A tryptophan on a loop is the most distinctive residue of this site on Sm protein F, a eukaryotic subunit of the spliceosomal Sm ring. Our binder is a 92-residue miniprotein. All structures and binding changes here are computed, and none has been checked by experiment.

Target sequence: MSSFEPVNPKPFLQNLIGKTINAKLKWGTEYKGTLQSVDGYMNIHLIQAVEYVDGTYAGTLGEILIRCNNILYIRESEEGDDDAEAQEEE

Starting binder: GPLEIEKKVPKKSDKGVVEVAKEVKEELSKELEKLGNKLKIDIEENVVLIVIIKKDTVSLRLIFSDEVSEEDVKIIAEKLREYAEILSKRLN

Here is the predicted structure of the unmutated complex.
Amino acid sequence: MSSFEPVNPKPFLQNLIGKTINAKLKWGTEYKGTLQSVDGYMNIHLIQAVEYVDGTYAGTLGEILIRCNNILYIRESEEGDDDAEAQEEE
Amino acid sequence: GPLEIEKKVPKKSDKGVVEVAKEVKEELSKELEKLGNKLKIDIEENVVLIVIIKKDTVSLRLIFSDEVSEEDVKIIAEKLREYAEILSKRLN
């Protein structure tokens, strides 16, 4: 029947599933959240996502979908990056 | 600036809210590209659509580059809001 989804050059993203990442968009907006999945339309699925504008907390979005082609870069978050204004769980 | 359009996901759907959100994002992305063609806006370079998944709602966040006029922002936002209403009914 079908070849499954094509093998593409994003094994980097596959290795990040389950980890907290920062995704920087082309225009300076950045999103931090746990990478839940990457789908066949190049969307990344983040949970507990927080938005930063120019390094400043701008809001908690929760669970979001962002298309990879709008992303300038992705990095794994460091443990001290949490913003005190973000509502993390207890 | 970012715009938010919020729509409630029908609870009668057998699909989980994440699957609904993926379908909504794909359908709205297609409409956004059509609008971009009509307005002569390169959507891929100037507009980001983020779908926000809440417990039983889906919200749309639109982010526009400075190259998109306020008039075009308004047009795009209104059209996507209208289409999101149509999609909400189809997902029942």

The binder's second strand pairs with a target strand, Val51 and Ile53 making backbone hydrogen bonds to target Leu65 and Glu63. Its first helix lies against target Tyr41, Asn43 and His45, while binder Val48, Ile63 and Ser65 gather around that tryptophan, Trp27. This design is our first running best.

We begin with mutant R61Y; predicted target binding is greatly diminished. Arg61, on the binder's third strand, forms a salt bridge with target Glu51. Tyrosine has no positive charge to offer, which may be why the variant cannot be placed reliably on the target.

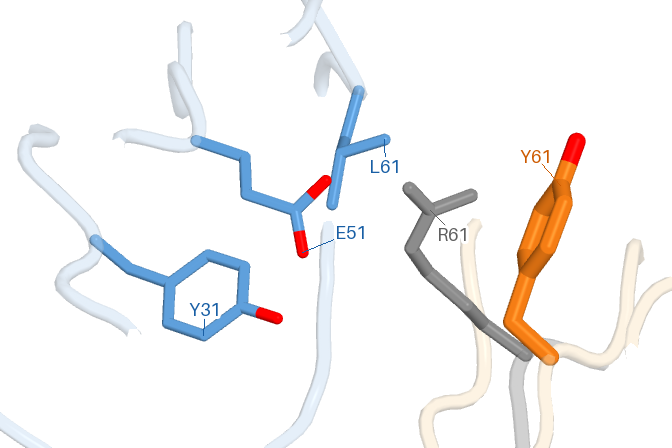
R61Y near target Tyr31, Glu51 and Leu61, with the old side chain gray, the new one orange and target residues blue. Dashes in these pictures mark polar contacts in a single prediction; the text counts only contacts that most of the models share.

Incorporating I53L is expected to reduce affinity sharply. Besides pairing through its backbone, binder Ile53 rests against target Glu63 and Leu65. With leucine, no dependable binding geometry emerges. Isoleucine branches at its beta carbon, a shape that suits strands, and moving the branch outward may disturb the pairing.

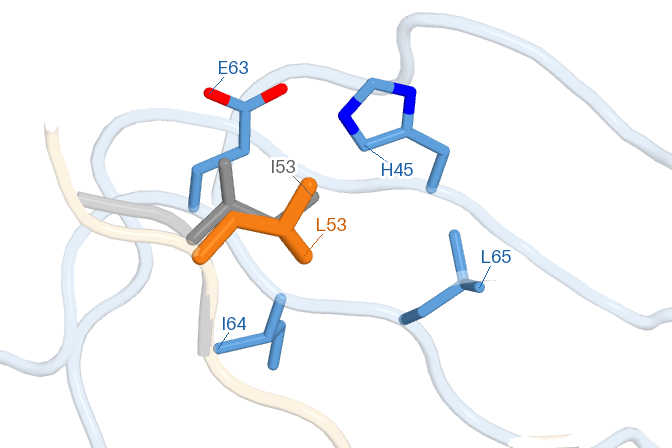
I53L beside target His45, Glu63, Ile64 and Leu65.

R61L on the binder: predicted binding is far down against the running best. Leucine cannot form the salt bridge to target Glu51, and the binder's placement is uncertain. An aromatic and an aliphatic replacement both fare badly, suggesting that arginine's charge matters here.

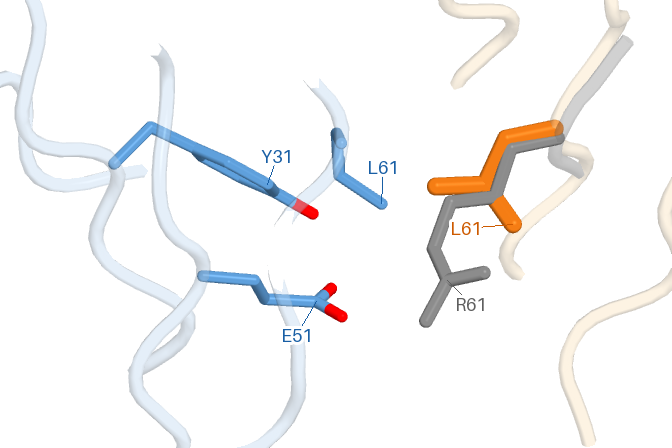
R61L near target Tyr31, Glu51 and Leu61.

The modelled interface after V51R is plausibly much less stable. Binder Val51 meets target Leu65 through both backbone bonding and packing, whereas the variant finds no convincing arrangement. A long, charged side chain probably suits this hydrophobic neighbour poorly.

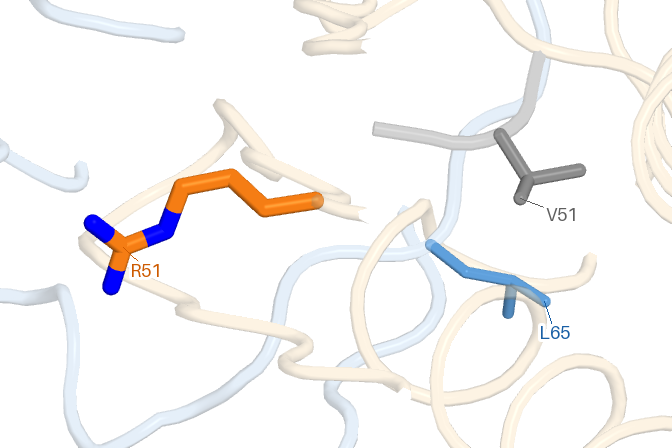
V51R beside target Leu65.

L49F/I63F makes predicted binding weaker. Beforehand, binder Leu49 only grazes target Leu65, and binder Ile63 leans on Trp27. Afterwards the complex is too uncertain to read. The rings may be too bulky, but we cannot assign the loss to either swap alone.

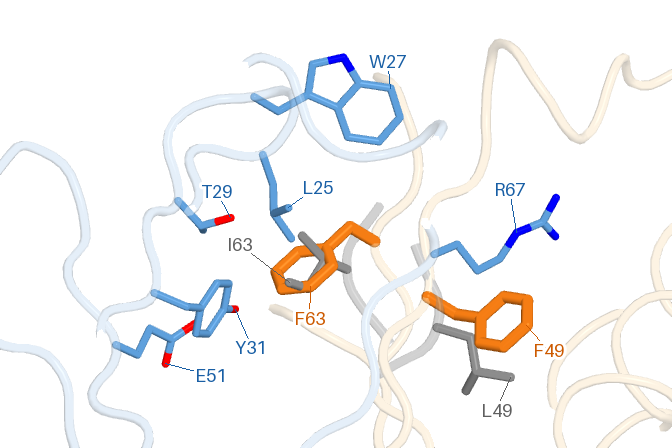
L49F/I63F with target residues including Leu25, Trp27, Tyr31 and Arg67.

Introduce S65G and what you get is a decline in computed binding. Ser65, in a binder loop, sits against target Trp27, which glycine scarcely reaches. Binder Glu44 also trades its salt bridge with target Arg67 for a backbone hydrogen bond to Lys26. Less cover for the tryptophan and a looser loop are both possible causes.

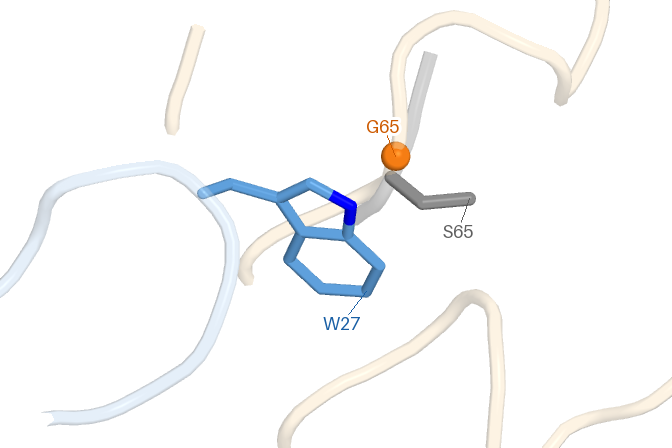
S65G beside target Trp27.

Next is mutant V48F; predicted target binding is diminished. Val48, on the binder's second strand, fits among target Leu25, Trp27 and Asn70. Phenylalanine keeps the latter two but loses Leu25, and the bridge from binder Glu44 to target Arg67 disappears. This niche seems to prefer a small side chain.

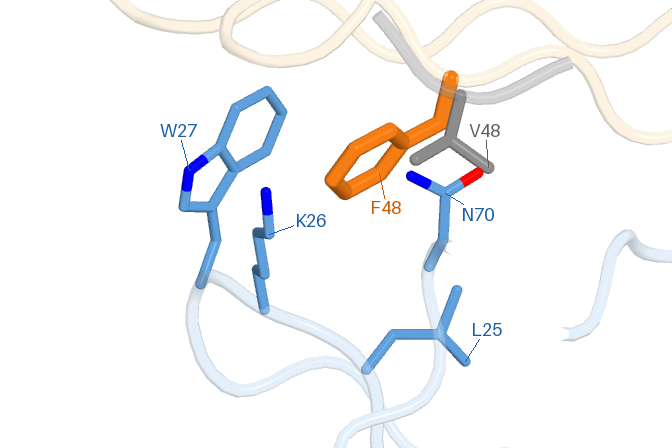
V48F among target Leu25, Lys26, Trp27 and Asn70.

Incorporating N46I is predicted to reduce affinity. This binder loop position only brushes target Trp27 with either side chain, so the contacts do not explain the result. The starting design is still the running best.

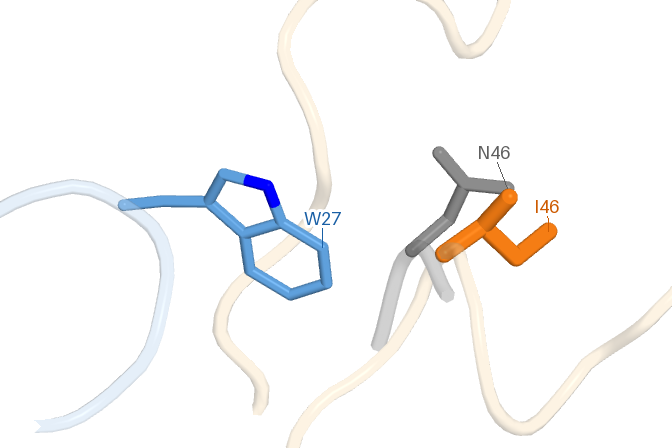
N46I near target Trp27.

K25F/S65N on the binder: computed binding is up against the running best. On the binder's helix, Lys25 hydrogen-bonds to target Asn43 and touches Leu65. Phenylalanine gives up that bond and lies against Asn43, Ile66 and Arg67, while binder Asn65 maintains the contact with Trp27.

Elsewhere, binder Pro2 reaches Trp27, and binder Glu4 comes near the like-charged target Glu51. Binder Glu44 loses its bridge to Arg67, and binder Ile53 its packing against Leu65. A broad ring covering the target's strands could explain the gain, although the swaps are not tested separately. We carry both forward.

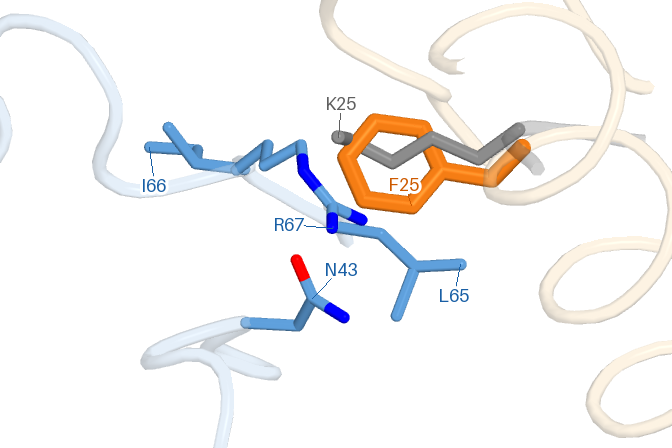
K25F against target Asn43, Leu65, Ile66 and Arg67.

After F25H, the modelled interface is plausibly far less stable. Histidine touches target Leu65 and Arg67 but lacks phenylalanine's contacts with Asn43 and Ile66, and binder Glu45 loses a backbone hydrogen bond to Trp27. A smaller, more polar ring apparently covers this patch less well.

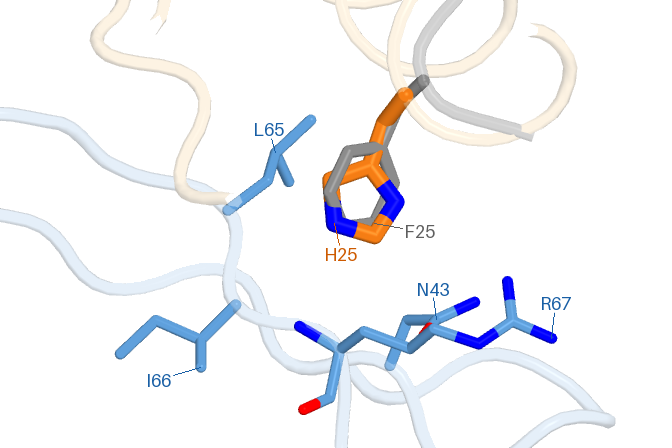
F25H against target Asn43, Leu65, Ile66 and Arg67.

I53V makes expected binding weaker. Valine retains both the backbone bond and the packing with target Glu63, though binder Pro2 slips away from Trp27. The local contacts offer no explanation. Taken with the leucine step, this suggests that isoleucine's size and branching both count.

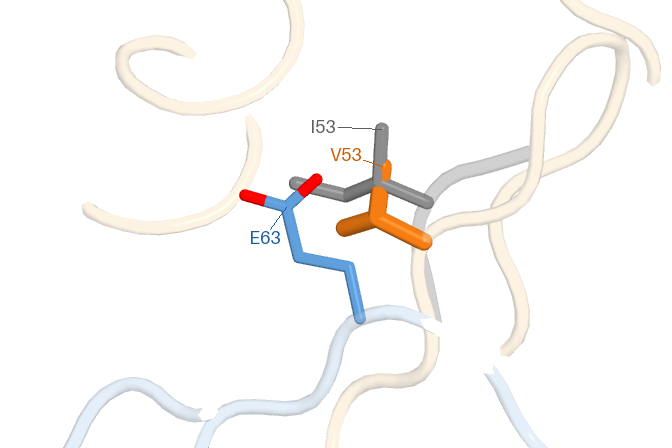
I53V beside target Glu63.

Introduce I63L and you get an improvement in predicted binding. On the binder's third strand, either isomer lies against target Trp27, and the salt bridge from binder Glu44 to target Arg67 returns. Leucine may fit the indole ring a little differently, but the contacts do not settle the cause. Leu63 joins the running best.

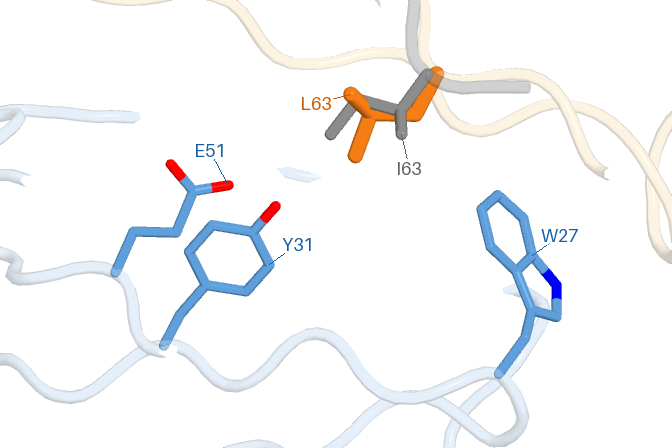
I63L near target Trp27, Tyr31 and Glu51.

Now take mutant V48T; computed target binding is enhanced. In the running best, binder Val48 touches target Leu25, Trp27 and Ile66. Threonine, nearly the same shape, keeps these neighbours and adds a hydrogen bond to Asn70. Gaining a polar partner without phenylalanine's bulk probably outweighs the loss of salt bridges from binder Glu33 and Glu44 to target Arg67. We keep Thr48.

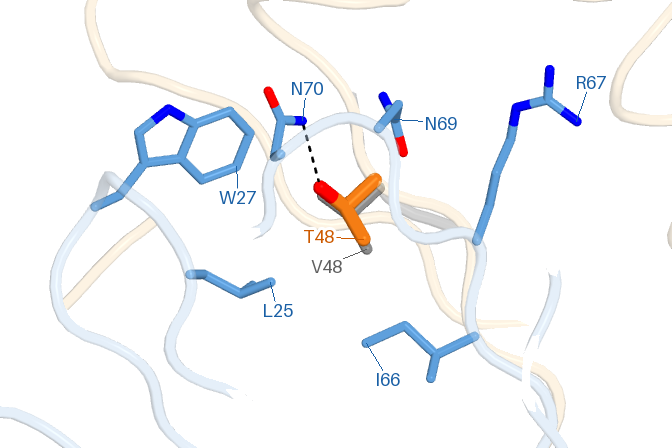
V48T among target Leu25, Trp27, Ile66, Arg67, Asn69 and Asn70.

Incorporating E44K is expected to reduce affinity greatly. Glu44, in a binder loop, now rests on target Asn69 and makes a backbone hydrogen bond to it. Lysine holds no lasting contact, and binder Ile50 parts from target Ile64 and Ile66. Reversing the charge in the region of target Arg67 may push the loop away and unsettle the adjoining strand.

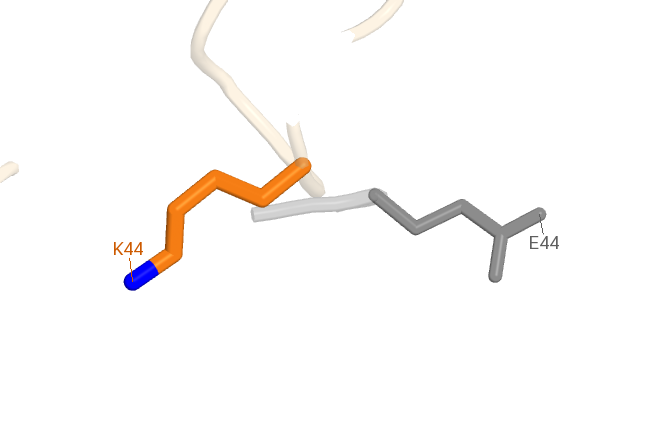
E44K, with the earlier binder laid onto the new pose and no target residue near enough to draw.

N65M on the binder: predicted binding is down against the running best. Both side chains contact target Trp27, leaving the reason unclear. A longer, more hydrophobic residue in this loop brings no automatic benefit.

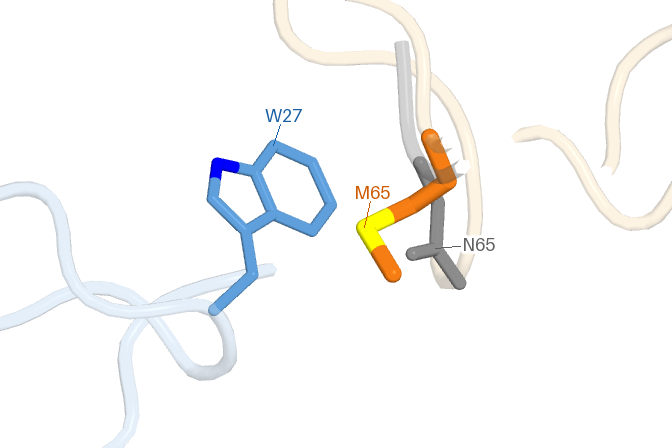
N65M beside target Trp27.

The computed interface after A21L is plausibly less stable. Ala21, on the binder's helix, hardly reaches target Leu65. Leucine makes that contact, and binder Lys54 gains a hydrogen bond to the backbone of target Leu61. However, binder Lys22 loses Leu65, Phe25 loses Ile66 and Pro2 loses Trp27. The added bulk seems to win its contact by displacing others.

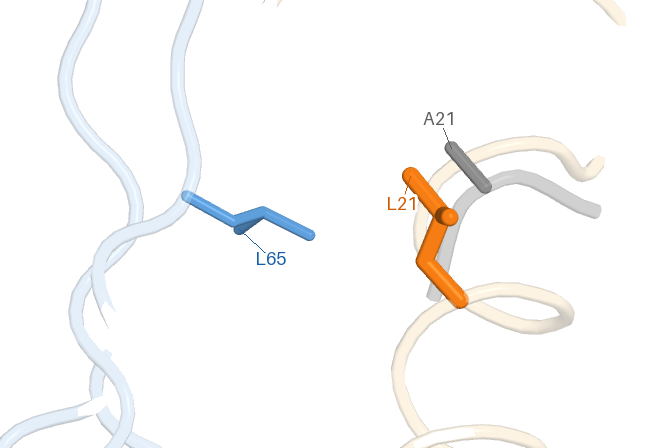
A21L beside target Leu65.

The best design overall carries K25F/V48T/I63L/S65N and is predicted to bind far better than the start, with a confidently modelled interface.

Final binder: GPLEIEKKVPKKSDKGVVEVAKEVFEELSKELEKLGNKLKIDIEENVTLIVIIKKDTVSLRLLFNDEVSEEDVKIIAEKLREYAEILSKRLN

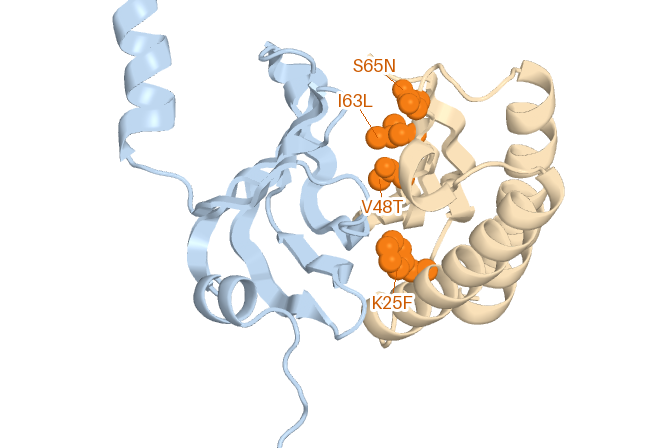
The whole final complex, with the target pale blue, the binder pale orange and side chains that differ from the start as orange spheres.

What does this target want? The predictions favor a binder strand paired with target Glu63 and Leu65 and built from beta-branched hydrophobic residues: Val51 and Ile53 at the pairing, with Ile50 and Ile52 covering the patch of target Tyr31, Leu61, Ile64 and Ile66. They favor a small hydrogen-bonding threonine at binder position 48 and leucine at 63, along with the combination of phenylalanine at 25 and asparagine at 65. Among the binder's charged residues, they favor keeping Arg61 opposite target Glu51 and Glu44 beside target Asn69.

On the binder, the predictions argue against removing the charge at 61, reversing it at 44 or introducing arginine at 51. They also disfavor extra bulk at 21 and 48, histidine at 25, isoleucine at 46, paired phenylalanines at 49 and 63, glycine or methionine at 65, and even close substitutes for Ile53.